# A helical minibinder on a Pseudomonas DUF3077 protein

The binder covers a largely hydrophobic surface of the DUF3077 domain-containing protein from Pseudomonas, formed by two helices and the loop that precedes them. Alanines, leucines and valines make up much of it, with polar groups scattered among them.

Target sequence: MIKSAPNFSLFTVKPDVSVNDALVLACEYLTCAAATAYESADNHTPEFRALARSVVHQLEAARALVEASVMGLEGQRKAI

The starting binder has 67 residues in two helices: SVSIYDILLLENSSAALALVEYALRRLEPGDTELRGRLRAFIAILANVVSQVGRRIGRERRRERAAQ

Backbone model:
């Protein structure tokens, strides 16, 4: 089982990453997180099933908010 | 038992958290609305990471008790 990582140096974000690029990448990770939360919920006992559904809900809401924020930033960018 | 999906959920959520925290540190001072949103985000994501981590720990303990 490898889980050495997504090496934490990968998550020590290099200083040259823009805010927009960091948020876009975060949305990609949130999409994966929501997908894995759906699969994880299928493996919960009945007493944890409601909690797992709440986690999926929160991840989906968070992704939608980040996505809207990214679109707002891109709407502000103008080529001059 | 601990599933692969629990582990992947933890890793993907942790990566997203780190990226949002980075973005907050780099955000220009004039973006107070976005900054507030990112702070709310960080709180939500940190709670998810904590809940999933605790679940993984409980499942490992449950597996040992079943031996």
């Amino acid at each position: 089982m490898i889980k050495s990582a997504p090496n934490f140096s990968l998550f020590t974000v290099k200083p040259d990453v823009s805010v927009n690029d960091a948020l876009v990448l975060a949305c990609e990770y949130l999409t994966c997180a929501a997908a894995t939360a759906y699969e994880s919920a299928d493996n919960h006992t009945p007493e944890f099933r409601a909690l797992a559904r709440s986690v999926v809900h929160q991840l989906e809401a968070a992704r939608a908010l980040v996505e809207a924020s990214v679109m707002g930033l891109e709407g502000q960018r103008k080529a001059i | 038992s601990v599933s692969i999906y629990d582990i992947l959920l933890l890793e993907n959520s942790s990566a997203a958290l780190a990226l949002v925290e980075y973005a907050l540190r780099r955000l220009e001072p004039g973006d107070t609305e976005l900054r507030g949103r990112l702070r709310a985000f960080i709180a939500i994501l940190a709670n998810v990471v904590s809940q999933v981590g605790r679940r993984i720990g409980r499942e490992r303990r449950r597996e040992r008790a079943a031996q």

Nothing here is measured in the lab: the structures are computed, and each effect is judged from a model's assessment of the interface. Every trial mutates the best design so far, called the parent sequence, and mutations carry forward only where stated.

## The first helix and the target's loop

Trial 1 puts phenylalanine in place of Leu9, and predicted binding is essentially unchanged. Like leucine, it rests against target Ala33 and Ala37, and the backbone hydrogen bond to target Thr36 remains. The ring finds no new partner.

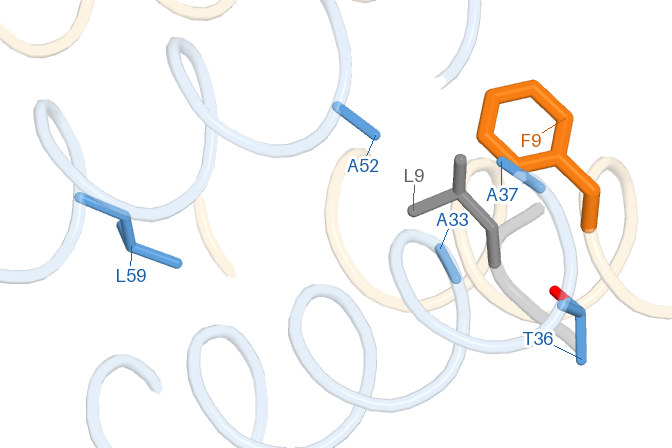
Phenylalanine in place of Leu9 near target Ala33, Thr36 and Ala37, with the old side chain gray, the new one orange and target residues blue. Dashes in these pictures mark polar contacts in a single prediction; a bond that most other predictions lack is treated as absent in the text.

Trial 2 tries threonine in place of Leu9. Predicted binding is greatly improved, and this becomes the parent sequence. Threonine gives up target Ala33 but keeps the other contacts, adding hydrogen bonds to target Thr36 and the backbone of Ala37. Binder Tyr5 also reaches target Thr36, while binder Val48 leaves target Val55. A compact side chain with a hydroxyl probably satisfies polar groups that leucine and phenylalanine merely cover.

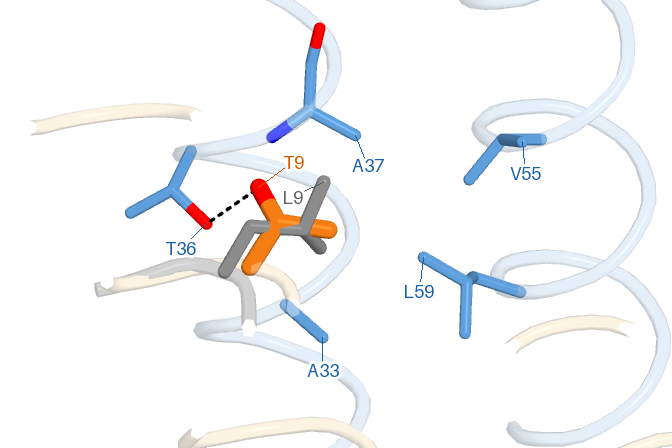
Threonine in place of Leu9, beside target Ala33, Thr36 and Ala37.

In trial 3, leucine in place of Ala18 and lysine in place of Arg60 together reduce predicted binding. Leu18 meets target Phe11, where the parent's alanine has no lasting contact, and neither residue at 60 engages the target. These contacts do not explain the loss.

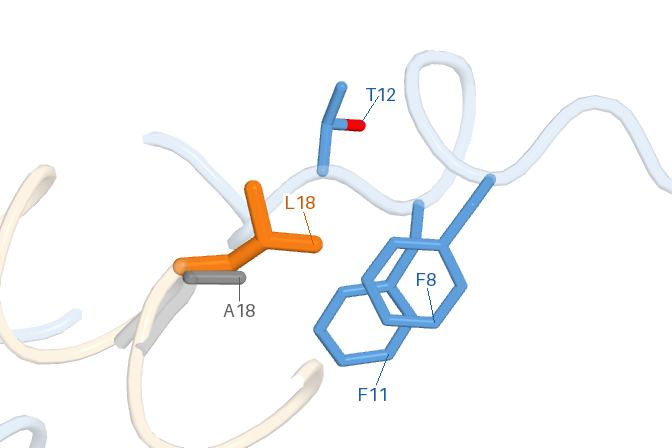
Leucine in place of Ala18, near target Phe8, Phe11 and Thr12.

Trial 4 combines phenylalanine in place of Tyr5 with methionine in place of Ala16, and predicted binding is sharply reduced. Position 5 lets go of target Thr36, Glu39 and Ser40, while Met16 keeps target Leu30 and adds Tyr29. The binder shifts, gaining contacts along its second helix as its Asp6 loses target Ser40 and its Leu8 and Thr9 lose interactions with target Thr36. The missing hydroxyl, the added bulk or both could be responsible.

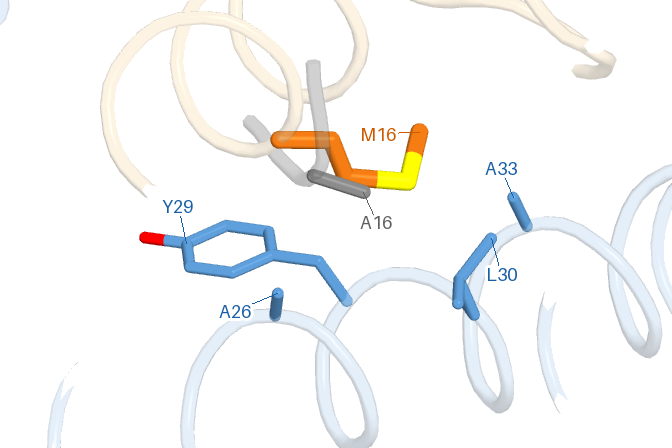
Methionine in place of Ala16, among target Ala26, Tyr29, Leu30 and Ala33.

With isoleucine in place of Arg26 and lysine in place of Arg60, trial 5 leaves predicted binding about the same. Position 26 trades a hydrogen bond to the backbone of target Pro15 for packing against target Ser18 and Val19, perhaps an even exchange. Lys60 is tolerated here, which casts suspicion on Leu18 in trial 3.

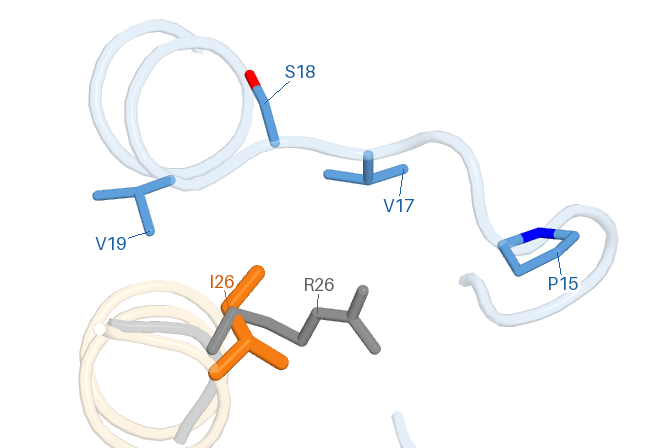
Isoleucine in place of Arg26, beside target Pro15, Ser18 and Val19.

Trial 6 introduces arginine in place of Tyr22 and asparagine in place of Arg55. Predicted binding is greatly reduced. In the parent sequence, Tyr22 hydrogen-bonds to the target backbone at Lys14, Pro15 and Val17, and Arg55 lies against target Phe48 and Leu51. The variant cannot be placed reliably, so its contacts are unknown. Losing the ring against the loop is a plausible cause, but the two mutations are not separated.

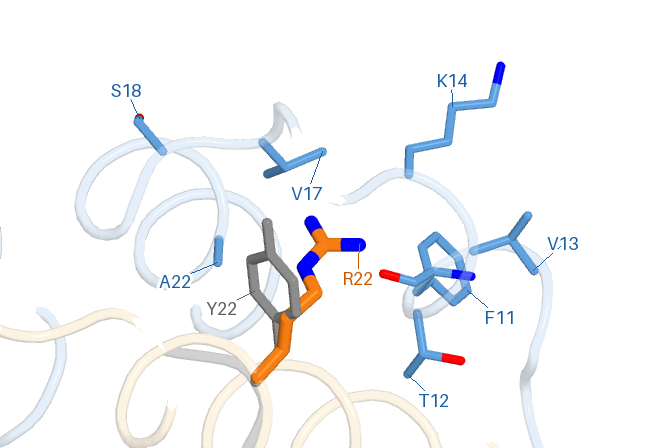
Arginine in place of Tyr22, overlaid on the parent's pose near target Val13, Lys14, Val17 and Ala22.

## The second helix

Tyrosine in place of Arg60, in trial 7, reduces predicted binding. Neither side chain holds a steady contact with the target, so the interface offers no explanation.

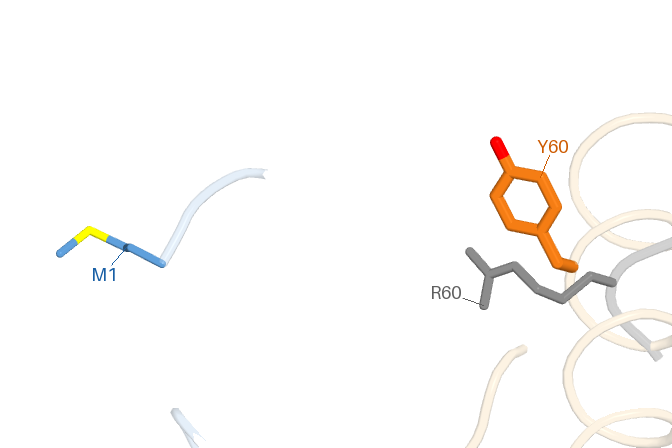
Tyrosine in place of Arg60, shown with target Met1.

Trial 8 puts methionine in place of Val48, and predicted binding is reduced. Valine sits against target Gln58 and Leu59, whereas methionine keeps Leu59 and exchanges Gln58 for Val55. The short, branched side chain may fit this helix face better than a long, flexible one.

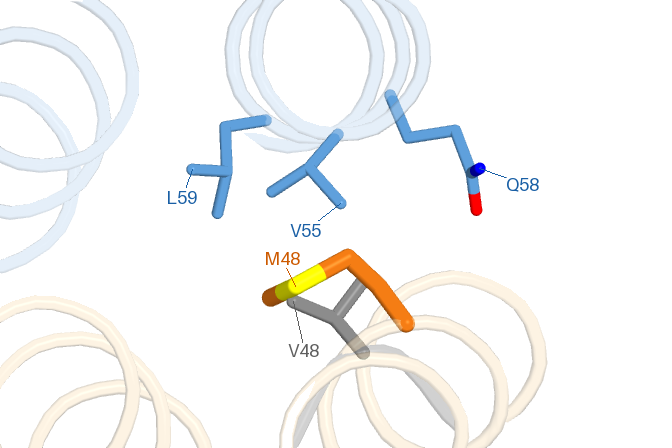
Methionine in place of Val48, facing target Val55, Gln58 and Leu59.

For trial 9, tyrosine in place of Arg55 makes no appreciable difference to predicted binding. The ring keeps target Phe48, leaves Leu51, and both touches and hydrogen-bonds to target His44. The new interactions seem only to replace the old.

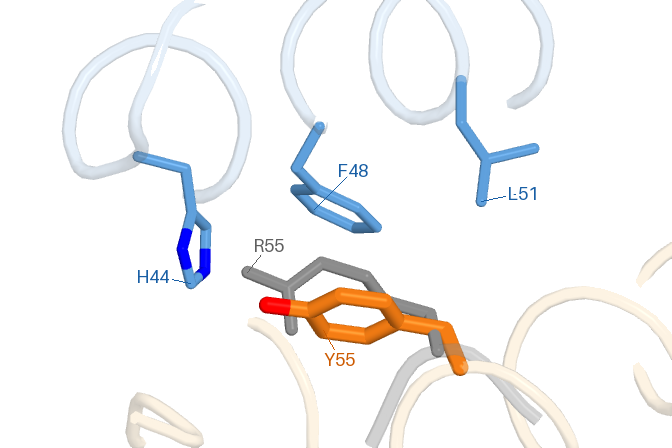
Tyrosine in place of Arg55, near target His44, Phe48 and Leu51.

## Polar sites and the hydrophobic middle

Trial 10 places serine in place of Thr9, which reduces predicted binding. Serine stays against target Thr36 and Ala37 and keeps the backbone hydrogen bond, but threonine's additional hydrogen bonds disappear. A hydroxyl alone appears insufficient, and threonine's methyl group probably helps to orient it.

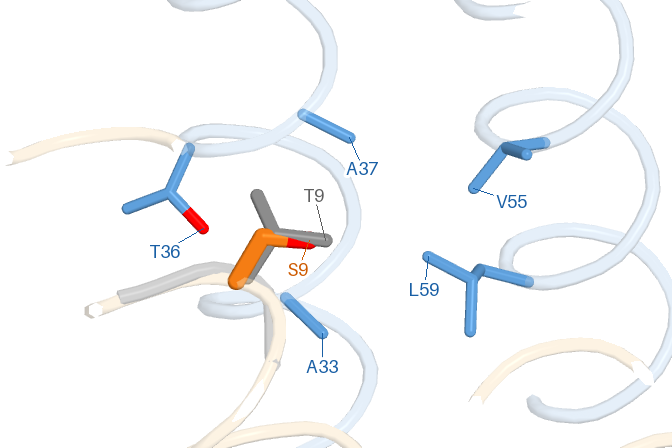
Serine in place of Thr9, beside target Ala33, Thr36 and Ala37.

Trial 11 pairs histidine in place of Tyr22 with alanine in place of Phe41. Predicted binding is improved, and both mutations join Thr9 in the parent sequence. His22 lies against target Val13, Pro15 and Val17, keeping only the Val17 backbone as a hydrogen-bond partner. Ala41 retains target Leu65 but loses Val66. Binder Val20, Ala23 and Leu34 now reach target Leu23, Val19 and Ser69, respectively. Removing bulk may let the helices settle closer, though this trial alone cannot assign the credit.

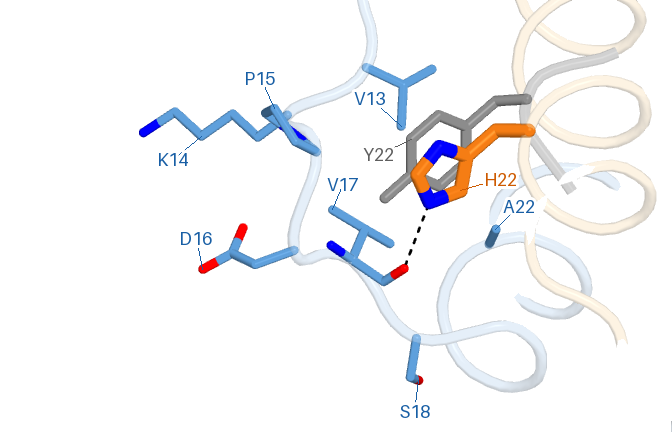
Histidine in place of Tyr22, along the target loop from Val13 to Val17.

In trial 12, aspartate in place of Tyr5 and leucine in place of Glu11 leave predicted binding unchanged. Asp5 keeps target Glu39 and Ser40 but loses Thr36. Position 11 leaves target Phe8 and only grazes target Phe11, which gains binder Ser14 and loses binder Leu19. In this combination, a ring at position 5 appears dispensable.

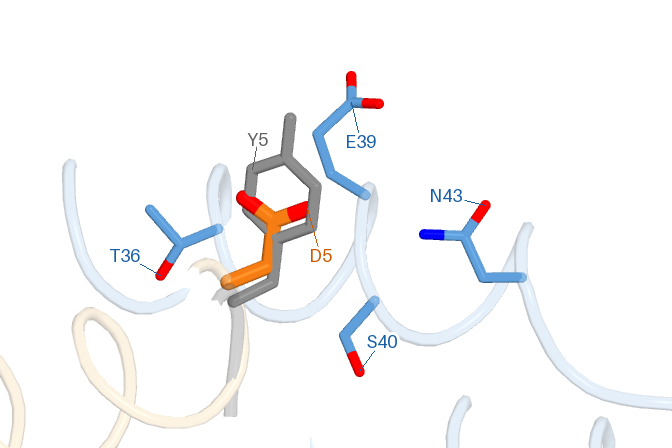
Aspartate in place of Tyr5, near target Thr36, Glu39 and Ser40.

Valine in place of Ala15 is trial 13, and predicted binding holds level. Both residues touch target Phe11 and Tyr29, so there seems to be room for the extra methyl groups but little to gain.

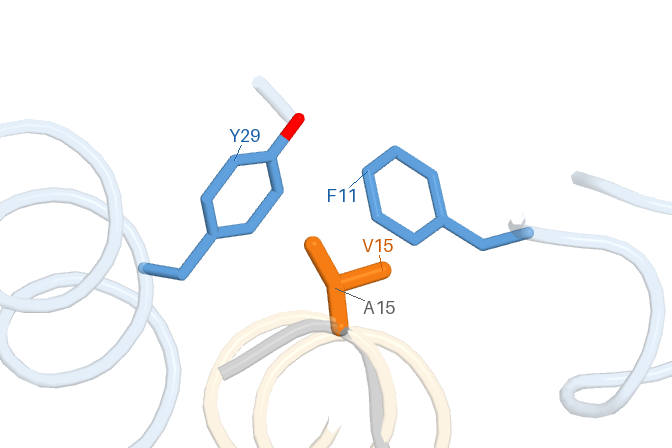
Valine in place of Ala15, against target Phe11 and Tyr29.

## Around the target's loop and His44

Trial 14 has tyrosine in place of both His22 and Arg55, with predicted binding about the same. Tyr22 regains target Ala22 and the backbone hydrogen bonds to Lys14 and Pro15. Tyr55 settles against target His44, Phe48 and Leu51, where arginine now only brushes the surface. Binder Asp6 gains a hydrogen bond to target His44, while binder Arg37 loses one to target Ser69. This variant differs from that of trial 9 only by Ala41, yet matches a better parent sequence, which points to Ala41 as the source of the gain in trial 11.

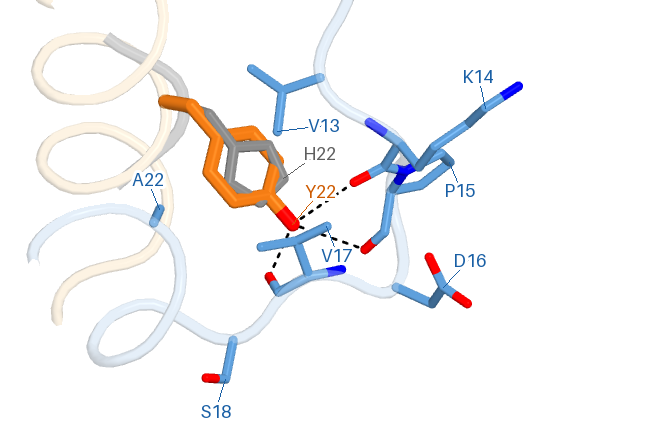
Tyrosine in place of His22, beside target Lys14, Pro15, Val17 and Ala22.

Trial 15 brings arginine in place of Ala18 and valine in place of Leu45. Predicted binding is effectively unchanged. Arg18 touches target Phe11 as alanine does, while the shorter Val45 scarcely reaches target Leu30. Nearby, binder Val48 takes over target Val55 from binder Val52, so small adjustments may absorb the change. Size alone seems not to be the limit at position 18.

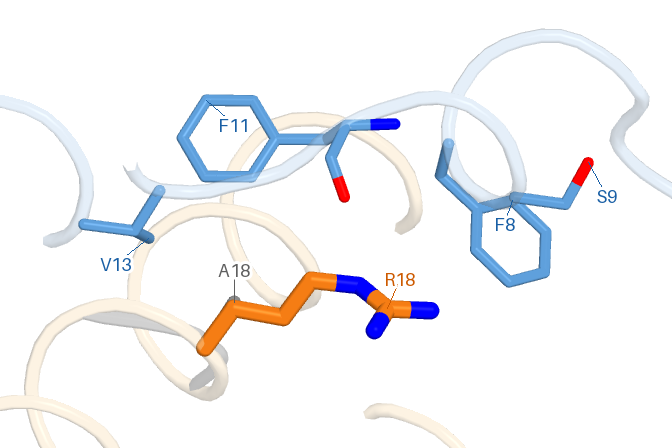
Arginine in place of Ala18, near target Phe8, Phe11 and Val13.

Trial 16 tests tyrosine in place of Arg55 alone, and predicted binding stays where it is. Arginine's glancing contacts give way to packing against target His44 and Phe48, and binder Tyr55 and Asp6 both hydrogen-bond to that histidine. Such bonds may be worth little at the rim, where water competes.

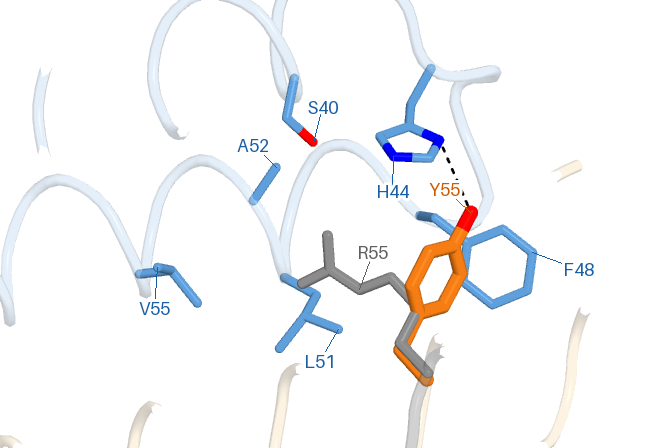
Tyrosine in place of Arg55, with target Ser40, His44, Phe48 and Leu51.

Asparagine in place of Glu11 and methionine in place of Leu19, in trial 17, leave predicted binding much as before. Asn11 loses target Phe8, and binder Val20 loses target Leu23. Met19 gives up target Phe11 but fills the same pocket of Val13, Ala22, Leu25, Ala26 and Tyr29, which apparently accepts either hydrophobic side chain.

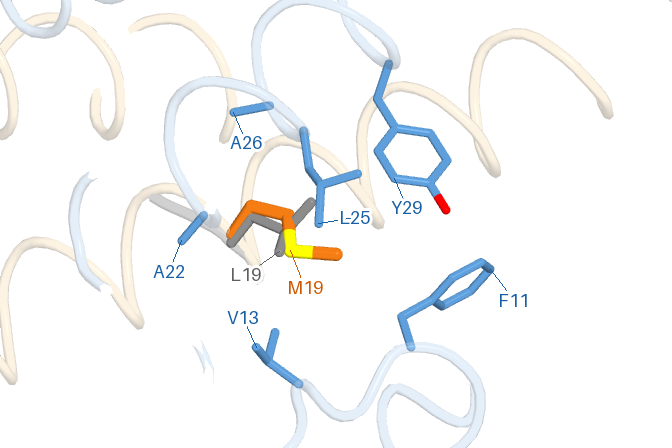
Methionine in place of Leu19, among target Val13, Ala22, Leu25, Ala26 and Tyr29.

Trial 18 combines aspartate in place of Asn12 with tyrosine in place of His22, and predicted binding is unchanged. Asp12 keeps target Ala33 and exchanges Cys32 for Tyr29. Tyr22 adds target Ala22 and a hydrogen bond to the Pro15 backbone, while binder Val20 and Ala23 lose target Leu23 and Val19, respectively. Either ring seems to serve at position 22.

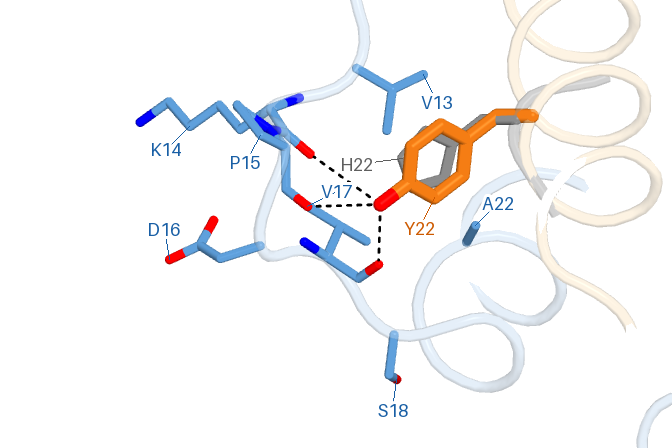
Tyrosine in place of His22, near target Val13, Pro15, Val17 and Ala22.

## The whole interface

The best design comes from trial 11 and carries Thr9, His22 and Ala41. Its predicted binding is greatly improved over the start, and its interface is modelled with confidence.

Final sequence: SVSIYDILTLENSSAALALVEHALRRLEPGDTELRGRLRAAIAILANVVSQVGRRIGRERRRERAAQ

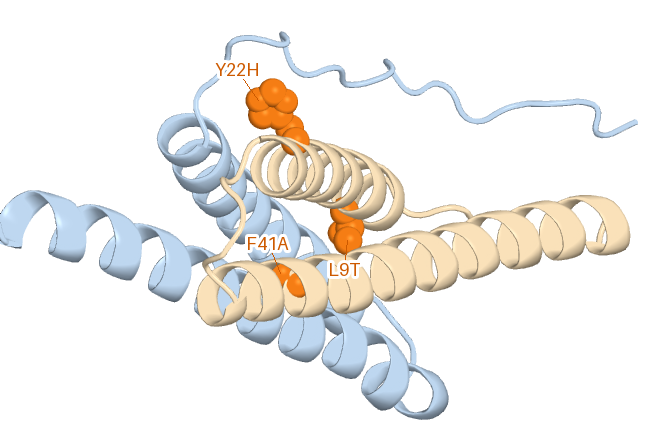
The final complex, with the target pale blue, the binder pale orange and side chains that differ from the start as orange spheres.

The predictions most clearly favor threonine at binder position 9, hydrogen-bonding to target Thr36 and Ala37. Leucine, phenylalanine and serine all do less well. They also favor histidine or tyrosine at 22 against the target's loop backbone, leucine or methionine at 19 in the hydrophobic pocket, valine over methionine at 48, and probably a small residue at 41 opposite target Leu65.

Binder positions 15 and 55 tolerate the single mutations tried, and extra contacts do not by themselves improve predicted binding. The predictions argue against tyrosine at 60 and against three pairs whose members are not tested alone: Leu18 with Lys60 and, more strongly, Phe5 with Met16 and Arg22 with Asn55.